Scientist: How does an antibody grip a largely helical patch where acidic and basic side chains sit side by side? The target is a putative transcriptional regulator from Paenibacillus: MIKIKIAEMLGKHKMSRKDLAEATGIRQATVGLLYNEEIKRIEVEWLDKICKVFNCSLTDIIDYYPDDMITEESSYVLQNNKLEEQPHLKRIIRTNE

The starting Fv, numbered sequentially along each chain, is: VH: QVQLVQSGAEVKKPGSSVKVSCKASGYTFTDHNLNWVRQAPGQGLEYLGIILPNFGLTNYNEKFKGRVTITADKSTSTAYMELSSLRSEDTAVYYCARSDNLDDDGTTSIAVWGQGTMVTVSS VL: DVVMTQSPLSLPVTLGQPASISCRSSQSLLDGGGTSHLYWFQQRPGQSPRRLIYQASNRDSGVPDRFSGSGSGTDFTLKISRVEAEDVGVYYCMQDNQMPYTFGQGTKLEIK

The two are predicted to dock like this:
């Protein structure tokens, strides 16, 4: 799946959606769609401008998590919340945090 | 009360530069973005660009990119607009204008204007 | 650039009569939340612009209730229900949905 991380980057930088639109020149409506993770099409130029404003890498604002990262190894859960040690639930383990 | 006080009128020759100041008072300088707009005599309003003082970021109208530079000095609560390679068609009143915050979701709009600075470019 | 077109450009009005100014944008000014990013400014002779209306229809603080804004998307109107002598000046619409921000040509309101 593709994860758009604009909302968390705005929060990290204490920056408003309007601030990002003004700094990048991207339309306010487009920044709103990015923020709400409702956007269907992304221009490469927007990614470049946003990364420059946040001084970050591309994976800080948009990232890909393959569906096959859900494995038997990722099914383990925190033990302090469960009585059973042997019956296991599967859990997703992300390699890029 | 919010005030934006600009530097005085200037007469310049073609090819030179002008730097207009805008001193802000009555608010926390980094809480609001500042815009620059000009108005040629008897003409409408034309947007030059913006500075985001809290982030040290600027964005310029592409028409003026390469000739306009907008800066700010947080210690004096003052913004500056410099226009280089002046031409006669750059003769205008230059305004700084502060954005107000319209809601808690970060919507803003130009609201408070400085008194304007007349820049005359003549040979 | 978003082109803002005002009509009329010159508006002579008799005191006490209504006035209406149209503004059209070349692109929709709606955001995803249904807000139109359209603003009206008044510039009295020899003065800086003053914001009258924000987001198409909201009167700014201290603006008399004879001023009203309406419209959405691409078509907007500023109305003055009864023109007073102090209303003389030039009226501009502006959009801030996309950089560079752009203004209409202005409508000069005069008392005839």
């Amino acid at each position: 799946m593709i994860k758009i991380k604009i909302a968390e980057m705005l929060g990290k930088h204490k920056m408003s959606r309007k601030d990002l639109a003004e700094a990048t020149g991207i339309r306010q409506a487009t920044v709103g769609l990015l923020y709400n993770e409702e956007i269907k099409r992304i221009e490469v130029e927007w990614l470049d401008k946003i990364c420059k404003v946040f001084n970050c890498s591309l994976t800080d604002i948009i990232d890909y998590y393959p569906d096959d990262m859900i494995t038997e190894e990722s099914s383990y859960v925190l033990q302090n919340n469960k009585l059973e040690e042997q019956p296991h639930l599967k859990r997703i383990i992300r390699t890029n945090e | 009360q919010v005030q934006l006080v600009q530097s005085g009128a200037e007469v310049k020759k073609p090819g030179s530069s002008v730097k207009v100041s805008c001193k802000a008072s009555g608010y926390t300088f980094t809480d609001h973005n500042l815009n620059w707009v000009r108005q040629a005599p008897g003409q409408g309003l034309e947007y030059l660009g913006i500075i985001l003082p809290n982030f040290g970021l600027t964005n310029y109208n592409e028409k003026f990119k390469g000739r306009v530079t907008i800066t700010a000095d947080k210690s004096t609560s003052t913004a500056y607009m410099e226009l280089s390679s002046l031409r006669s068609e750059d003769t205008a009143v230059y305004y700084c204008a502060r954005s107000d915050n319209l809601d808690d979701d970060g919507t803003t709009s130009i609201a408070v204007w400085g008194q304007g600075t007349m820049v005359t470019v003549s040979s | 650039d978003v082109v803002m077109t005002q009509s009329p450009l010159s508006l002579p009005v008799t005191l006490g009569q209504p006035a209406s100014i149209s503004c059209r944008s070349s692109q929709s000014l709606l955001d995803g939340g249904g807000t139109s990013h359209l603003y009206w400014f008044q510039q009295r002779p020899g003065q800086s612009p003053r914001r009258l209306i924000y987001q198409a229809s909201n009167r700014d603080s201290g603006v008399p209730d004879r001023f009203s804004g309406s419209g959405s998307g691409t078509d907007f109107t500023l109305k003055i229900s009864r023109v007073e002598a102090e209303d003389v000046g030039v009226y501009y619409c502006m959009q801030d949905n996309q950089m560079p921000y752009t203004f209409g040509q202005g409508t000069k309101l005069e008392i005839k």

Colleague: A charge that suits one neighbour there may repel the next. All the structures and binding effects here are computed, not measured.

Scientist: With the start as our reference, what does heavy p.Phe55Arg + light p.Ser28Glu do?

Colleague: Phe55 rests against target Lys14, Met15 and Asp19, while Ser28 grazes target Arg27. Predicted affinity is lower. Arg55 keeps Met15 but shifts to target His13 and the Val53 backbone, and Glu28 finds no lasting partner. The new contacts probably fail to replace the ring's packing.

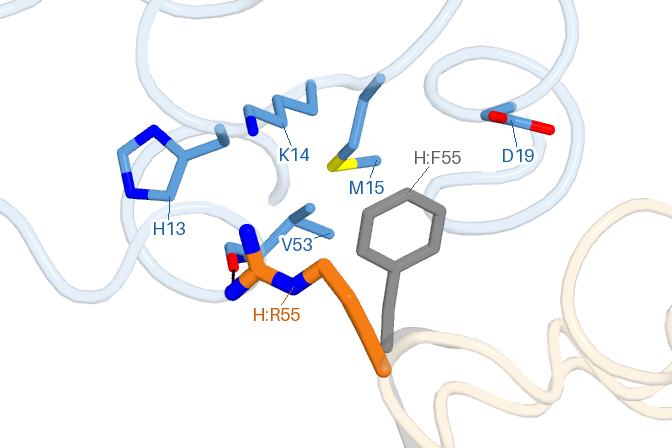
Heavy p.Phe55Arg, old side chain gray and new orange, with target His13, Lys14, Met15, Asp19 and Val53 in blue. Each close-up shows one of several predicted models, with close polar atoms joined by dashes; the text goes by what most predictions agree on, which may be fewer bonds.

Scientist: And heavy p.Leu52His + light p.Gln98Tyr?

Colleague: Leu52 touches target Asp19 and Ala23, and Gln98 hydrogen-bonds to target Arg27. The pair is predicted to be severely damaging. No reliable binding arrangement emerges, so contacts cannot explain why.

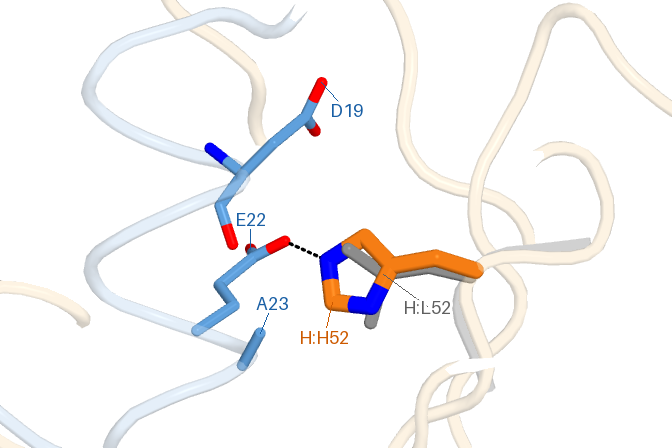
Heavy p.Leu52His beside target Asp19, Glu22 and Ala23.

Scientist: What about heavy p.Asn59Glu + light p.Tyr101Arg?

Colleague: Both original residues hydrogen-bond to target Glu22, Asn59 to its backbone. The modelled interaction gets weaker. Arg101 forms a salt bridge with Glu22 but lies near target Lys18, and Glu59 loses the backbone bond. Repulsion and that loss may outweigh the bridge.

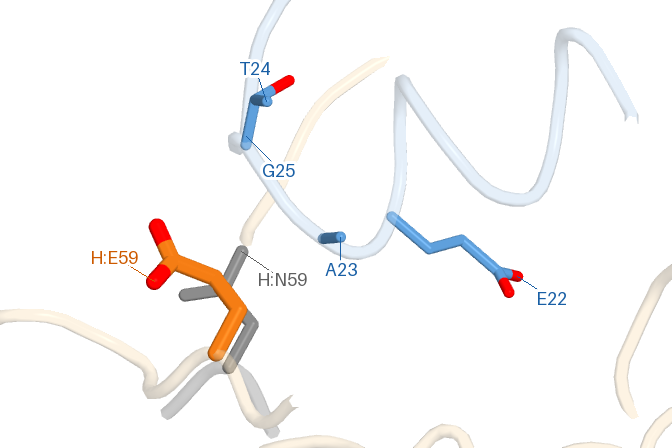
Heavy p.Asn59Glu with target Glu22 through Gly25.

Scientist: How does heavy p.Leu52Lys + heavy p.Leu57Tyr fare?

Colleague: Both leucines lean on target Ala23, and Leu52 also on Asp19. Predicted affinity is far lower. The complex is too uncertain to read, though disrupted nonpolar packing is plausible.

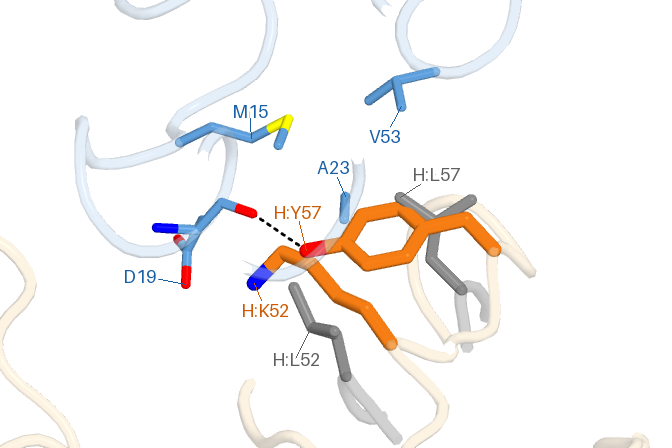
Heavy p.Leu52Lys + heavy p.Leu57Tyr near target Met15, Asp19, Ala23 and Val53.

Scientist: And heavy p.Phe55Leu + heavy p.Thr108Tyr?

Colleague: Phe55 covers target Lys14, Met15 and Asp19, and Thr108 hydrogen-bonds to target Lys18. This mutant is predicted to be tolerated, leaving the reference unchanged. Tyr108 adds bonds to target Asp19 and Glu22, whereas Leu55 retains only Met15. Gain and loss may cancel.

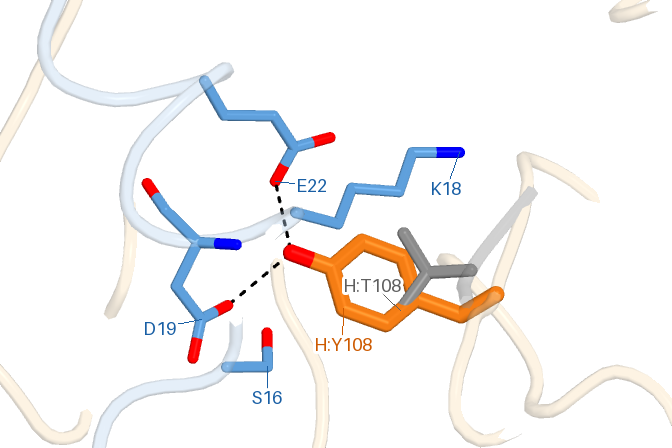
Heavy p.Thr108Tyr with target Lys18, Asp19 and Glu22.

Scientist: What happens with heavy p.Asn59Ile + light p.Leu30Phe?

Colleague: Asn59 holds the target's Glu22 backbone, while Leu30 only brushes target Ala29. The modelled interface deteriorates sharply, with no dependable placement. Isoleucine's side chain cannot hydrogen-bond, which may matter, but so may phenylalanine's bulk.

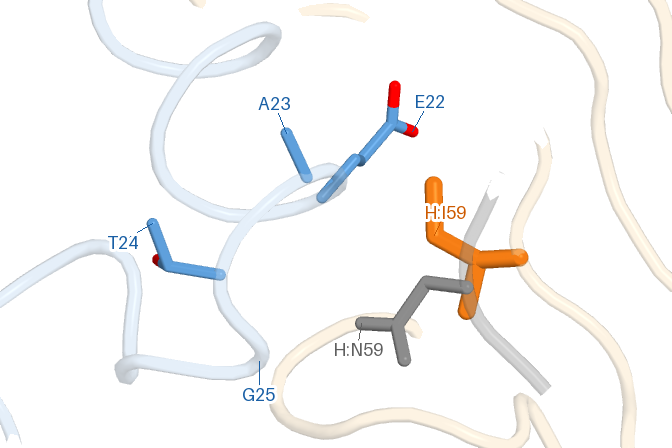
Heavy p.Asn59Ile beside target Glu22 through Gly25.

Scientist: And heavy p.Asn59Gly + light p.Asp96Asn?

Colleague: Asn59 makes that same bond, and Asp96 pairs with target Lys18 while its backbone bonds to target Gln28. Predicted affinity is lower. Gly59 merely grazes Glu22, and Asn96 Gln28, so either residue's lost polar contacts could be responsible.

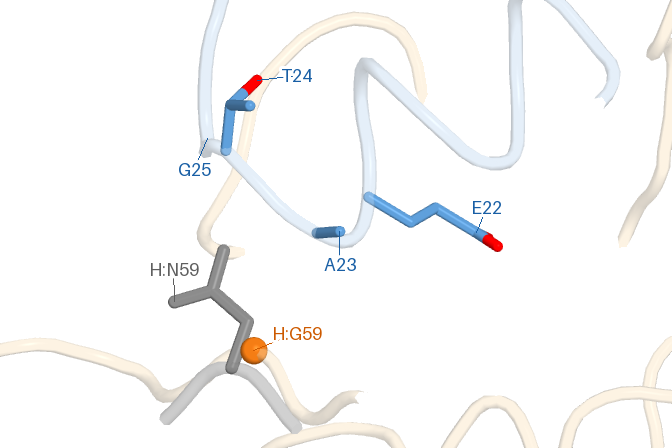
Heavy p.Asn59Gly near target Glu22 through Gly25.

Scientist: What of heavy p.Asn33Asp + heavy p.Asn59Ser?

Colleague: Asn33 hydrogen-bonds to target Asp19 and Glu22, and Asn59 to the latter's backbone. The modelled interaction gets much weaker. No trustworthy geometry remains, but an acid placed beside two target acids is probably repelled.

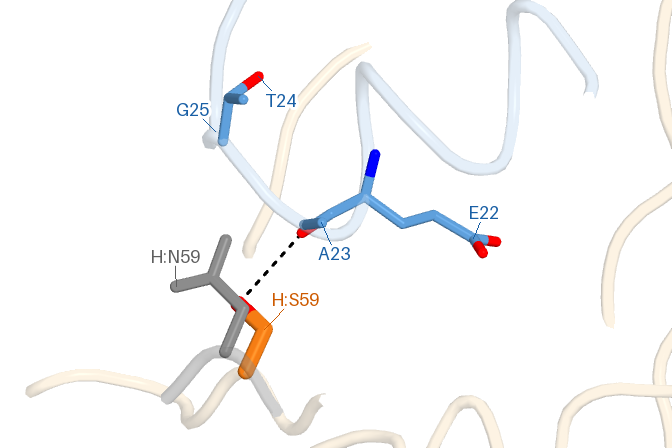
Heavy p.Asn59Ser with target Glu22 through Gly25.

Scientist: How about light p.Gln27Tyr + light p.Ser28Val?

Colleague: Gln27 hydrogen-bonds to target Arg27, which Ser28 scarcely reaches. Predicted affinity is about the same, so the reference stands. Tyr27 keeps a bond and lies against the arginine, while Val28 makes no stable contact. Tyrosine apparently does glutamine's job.

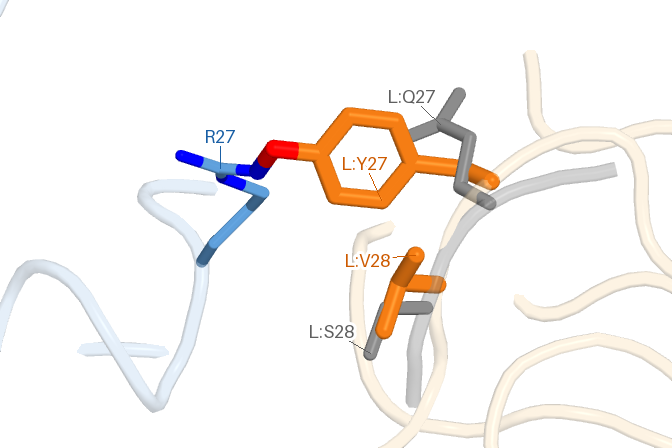
Light p.Gln27Tyr + light p.Ser28Val beside target Arg27.

Scientist: And heavy p.Asn33Tyr + light p.Tyr101Trp?

Colleague: Both original residues hydrogen-bond to target Glu22, and Asn33 also to Asp19. The change is predicted to be damaging. Tyr33 still bonds to Asp19, but both rings simply press against Glu22, suggesting that packing is a poor substitute for hydrogen bonds to this carboxylate.

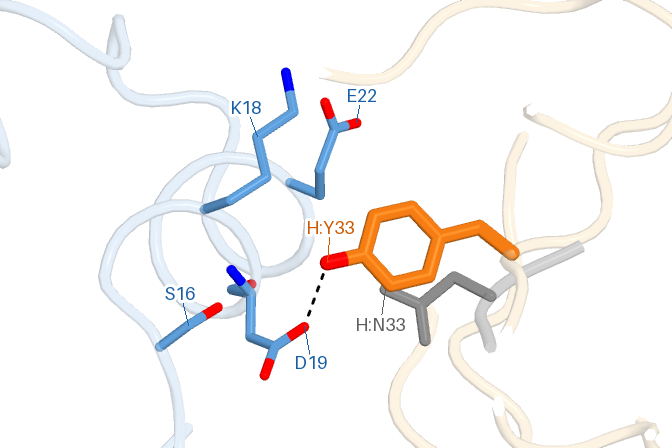
Heavy p.Asn33Tyr near target Lys18, Asp19 and Glu22.

Scientist: What does heavy p.Asp105Gly + light p.Gln98Glu do?

Colleague: Asp105 has no regular partner, and Gln98 hydrogen-bonds to target Arg27. Predicted affinity is higher, and this becomes the reference. Glu98 forms a salt bridge with Arg27, a plausible contributor. Gly105 has no lasting contact either, but might alter its loop.

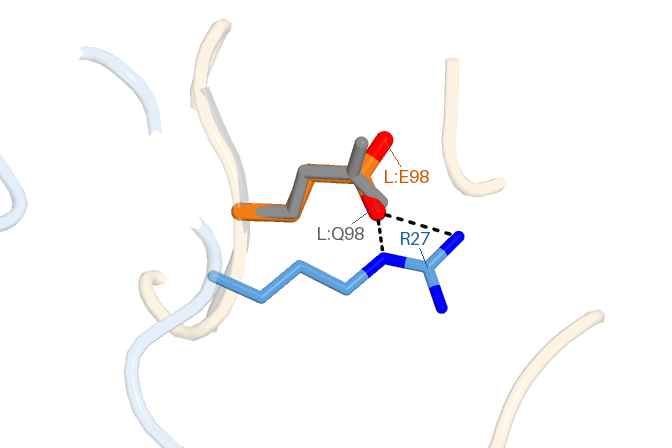
Light p.Gln98Glu with target Arg27.

Scientist: And light p.Gly32Asp + light p.Glu98Gln?

Colleague: Light Gly32 skims target Ala29, and Glu98 holds that bridge. The modelled interface improves, so both mutations carry forward. Asp32 pairs with target Arg17, hydrogen-bonds to Asn36 and touches the target's own Gly32. These contacts probably outweigh the bridge surrendered at light 98.

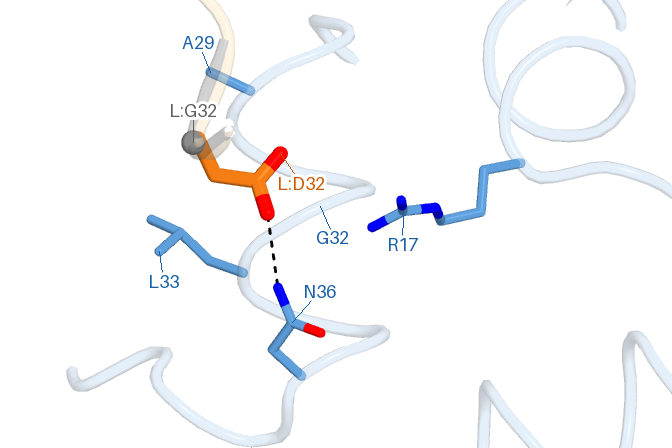
Light p.Gly32Asp beside target Arg17, Ala29, Gly32 and Asn36.

Scientist: What about light p.Asp31Ile + light p.Tyr101His?

Colleague: Asp31 brushes target Gln28 and Ala29, while Tyr101 bonds to and rests on target Glu22. The modelled interaction gets weaker. Ile31 has no stable contact, His101 hardly reaches Glu22, and light Asp32 loses its partners. Either the shorter ring or a disturbed loop could be the cause.

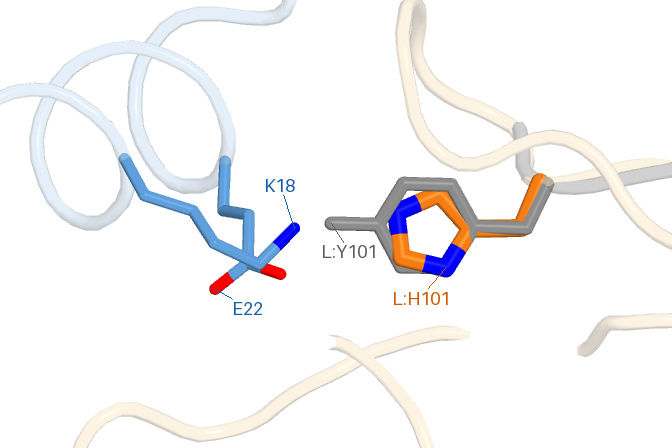
Light p.Tyr101His near target Lys18 and Glu22.

Scientist: And heavy p.Gly105Asp + heavy p.Thr108His?

Colleague: In the current reference, neither residue contacts the target consistently. The mutant is predicted to be advantageous and becomes the reference. His108 lies against target Lys18 and Glu22, hydrogen-bonding to Glu22 and, through its backbone, to Lys18. Asp105 only grazes target Ser16, so histidine seems the likelier contributor, though its effect is not isolated.

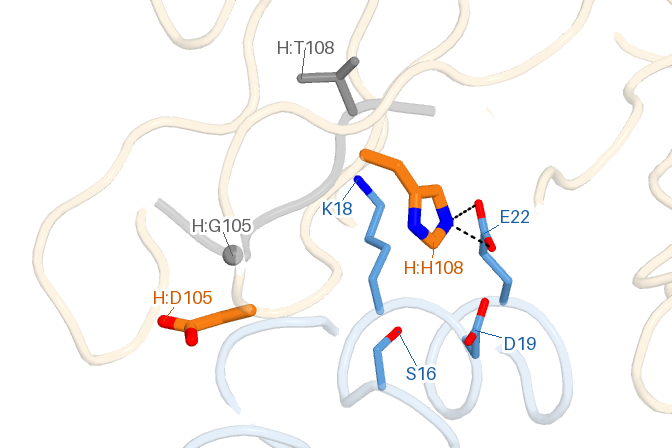
Heavy p.Gly105Asp + heavy p.Thr108His with target Ser16, Lys18, Asp19 and Glu22.

Scientist: How does heavy p.Leu52Met + light p.Asn97Leu fare?

Colleague: Leu52 now touches target Asp19, and Asn97 sits against target Gln28, their backbones hydrogen-bonded. Predicted affinity is lower. Those contacts survive, and Met52 adds target Ala23. Light Met99 leaves target Glu22, but that also happens in a mutant with higher predicted affinity, so the contacts offer no clear explanation.

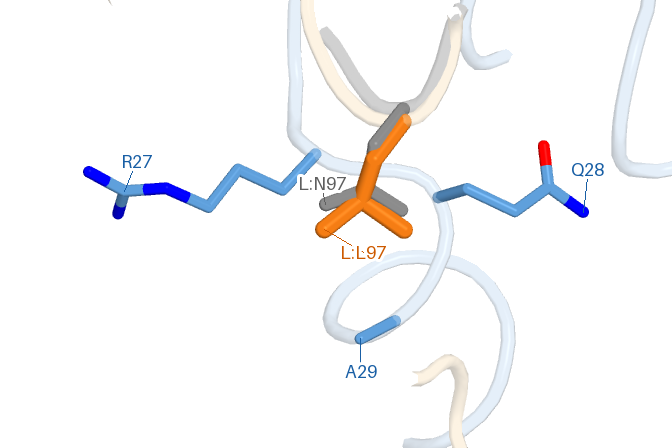
Light p.Asn97Leu beside target Arg27, Gln28 and Ala29.

Scientist: Which design comes out best overall?

Colleague: The one that differs from the start by heavy p.Thr108His + light p.Gly32Asp, since heavy 105 and light 98 return to their starting residues. Its predicted affinity is far higher than the start's, and its interface is modelled with confidence. Its sequence is: VH: QVQLVQSGAEVKKPGSSVKVSCKASGYTFTDHNLNWVRQAPGQGLEYLGIILPNFGLTNYNEKFKGRVTITADKSTSTAYMELSSLRSEDTAVYYCARSDNLDDDGTHSIAVWGQGTMVTVSS VL: DVVMTQSPLSLPVTLGQPASISCRSSQSLLDDGGTSHLYWFQQRPGQSPRRLIYQASNRDSGVPDRFSGSGSGTDFTLKISRVEAEDVGVYYCMQDNQMPYTFGQGTKLEIK

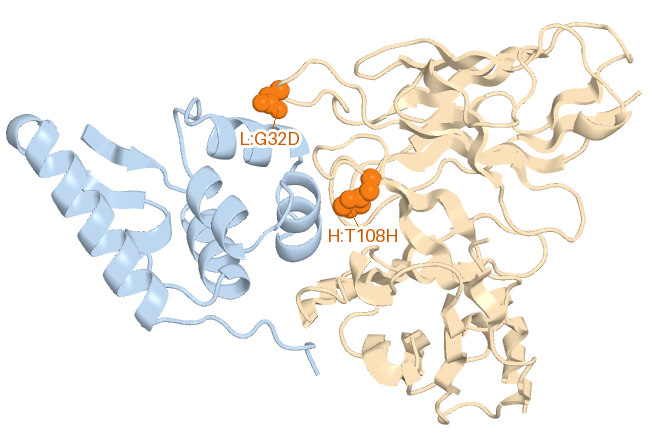
The whole final complex, target pale blue and binder pale orange, with the side chains from heavy p.Thr108His + light p.Gly32Asp as orange spheres.

Scientist: So what does this target want from a binder?

Colleague: The predictions favor hydrogen-bond donors around target Glu22: heavy Asn33, heavy His108 and light Tyr101, with heavy Asn59 holding its backbone. Nonpolar side chains frame them, with heavy Ile50 and light Met99 on Glu22, heavy Leu52 on target Asp19, and heavy Phe55 across target Lys14, Met15 and Asp19.

They also favor an acid at light 96, facing target Lys18, and another at light 32, reaching target Gly32 and Asn36, although its Arg17 bridge is absent from the final model. Light Asn97 holds the target's Gln28 backbone, and light 98 accepts glutamine or glutamate beside target Arg27.

They argue against an acid at heavy 33, a positive charge at light 101, trading Glu22's hydrogen bonds for bulk, and replacing heavy Leu52 or Asn59. Because the mutations come in pairs, each of those single-position warnings remains an inference.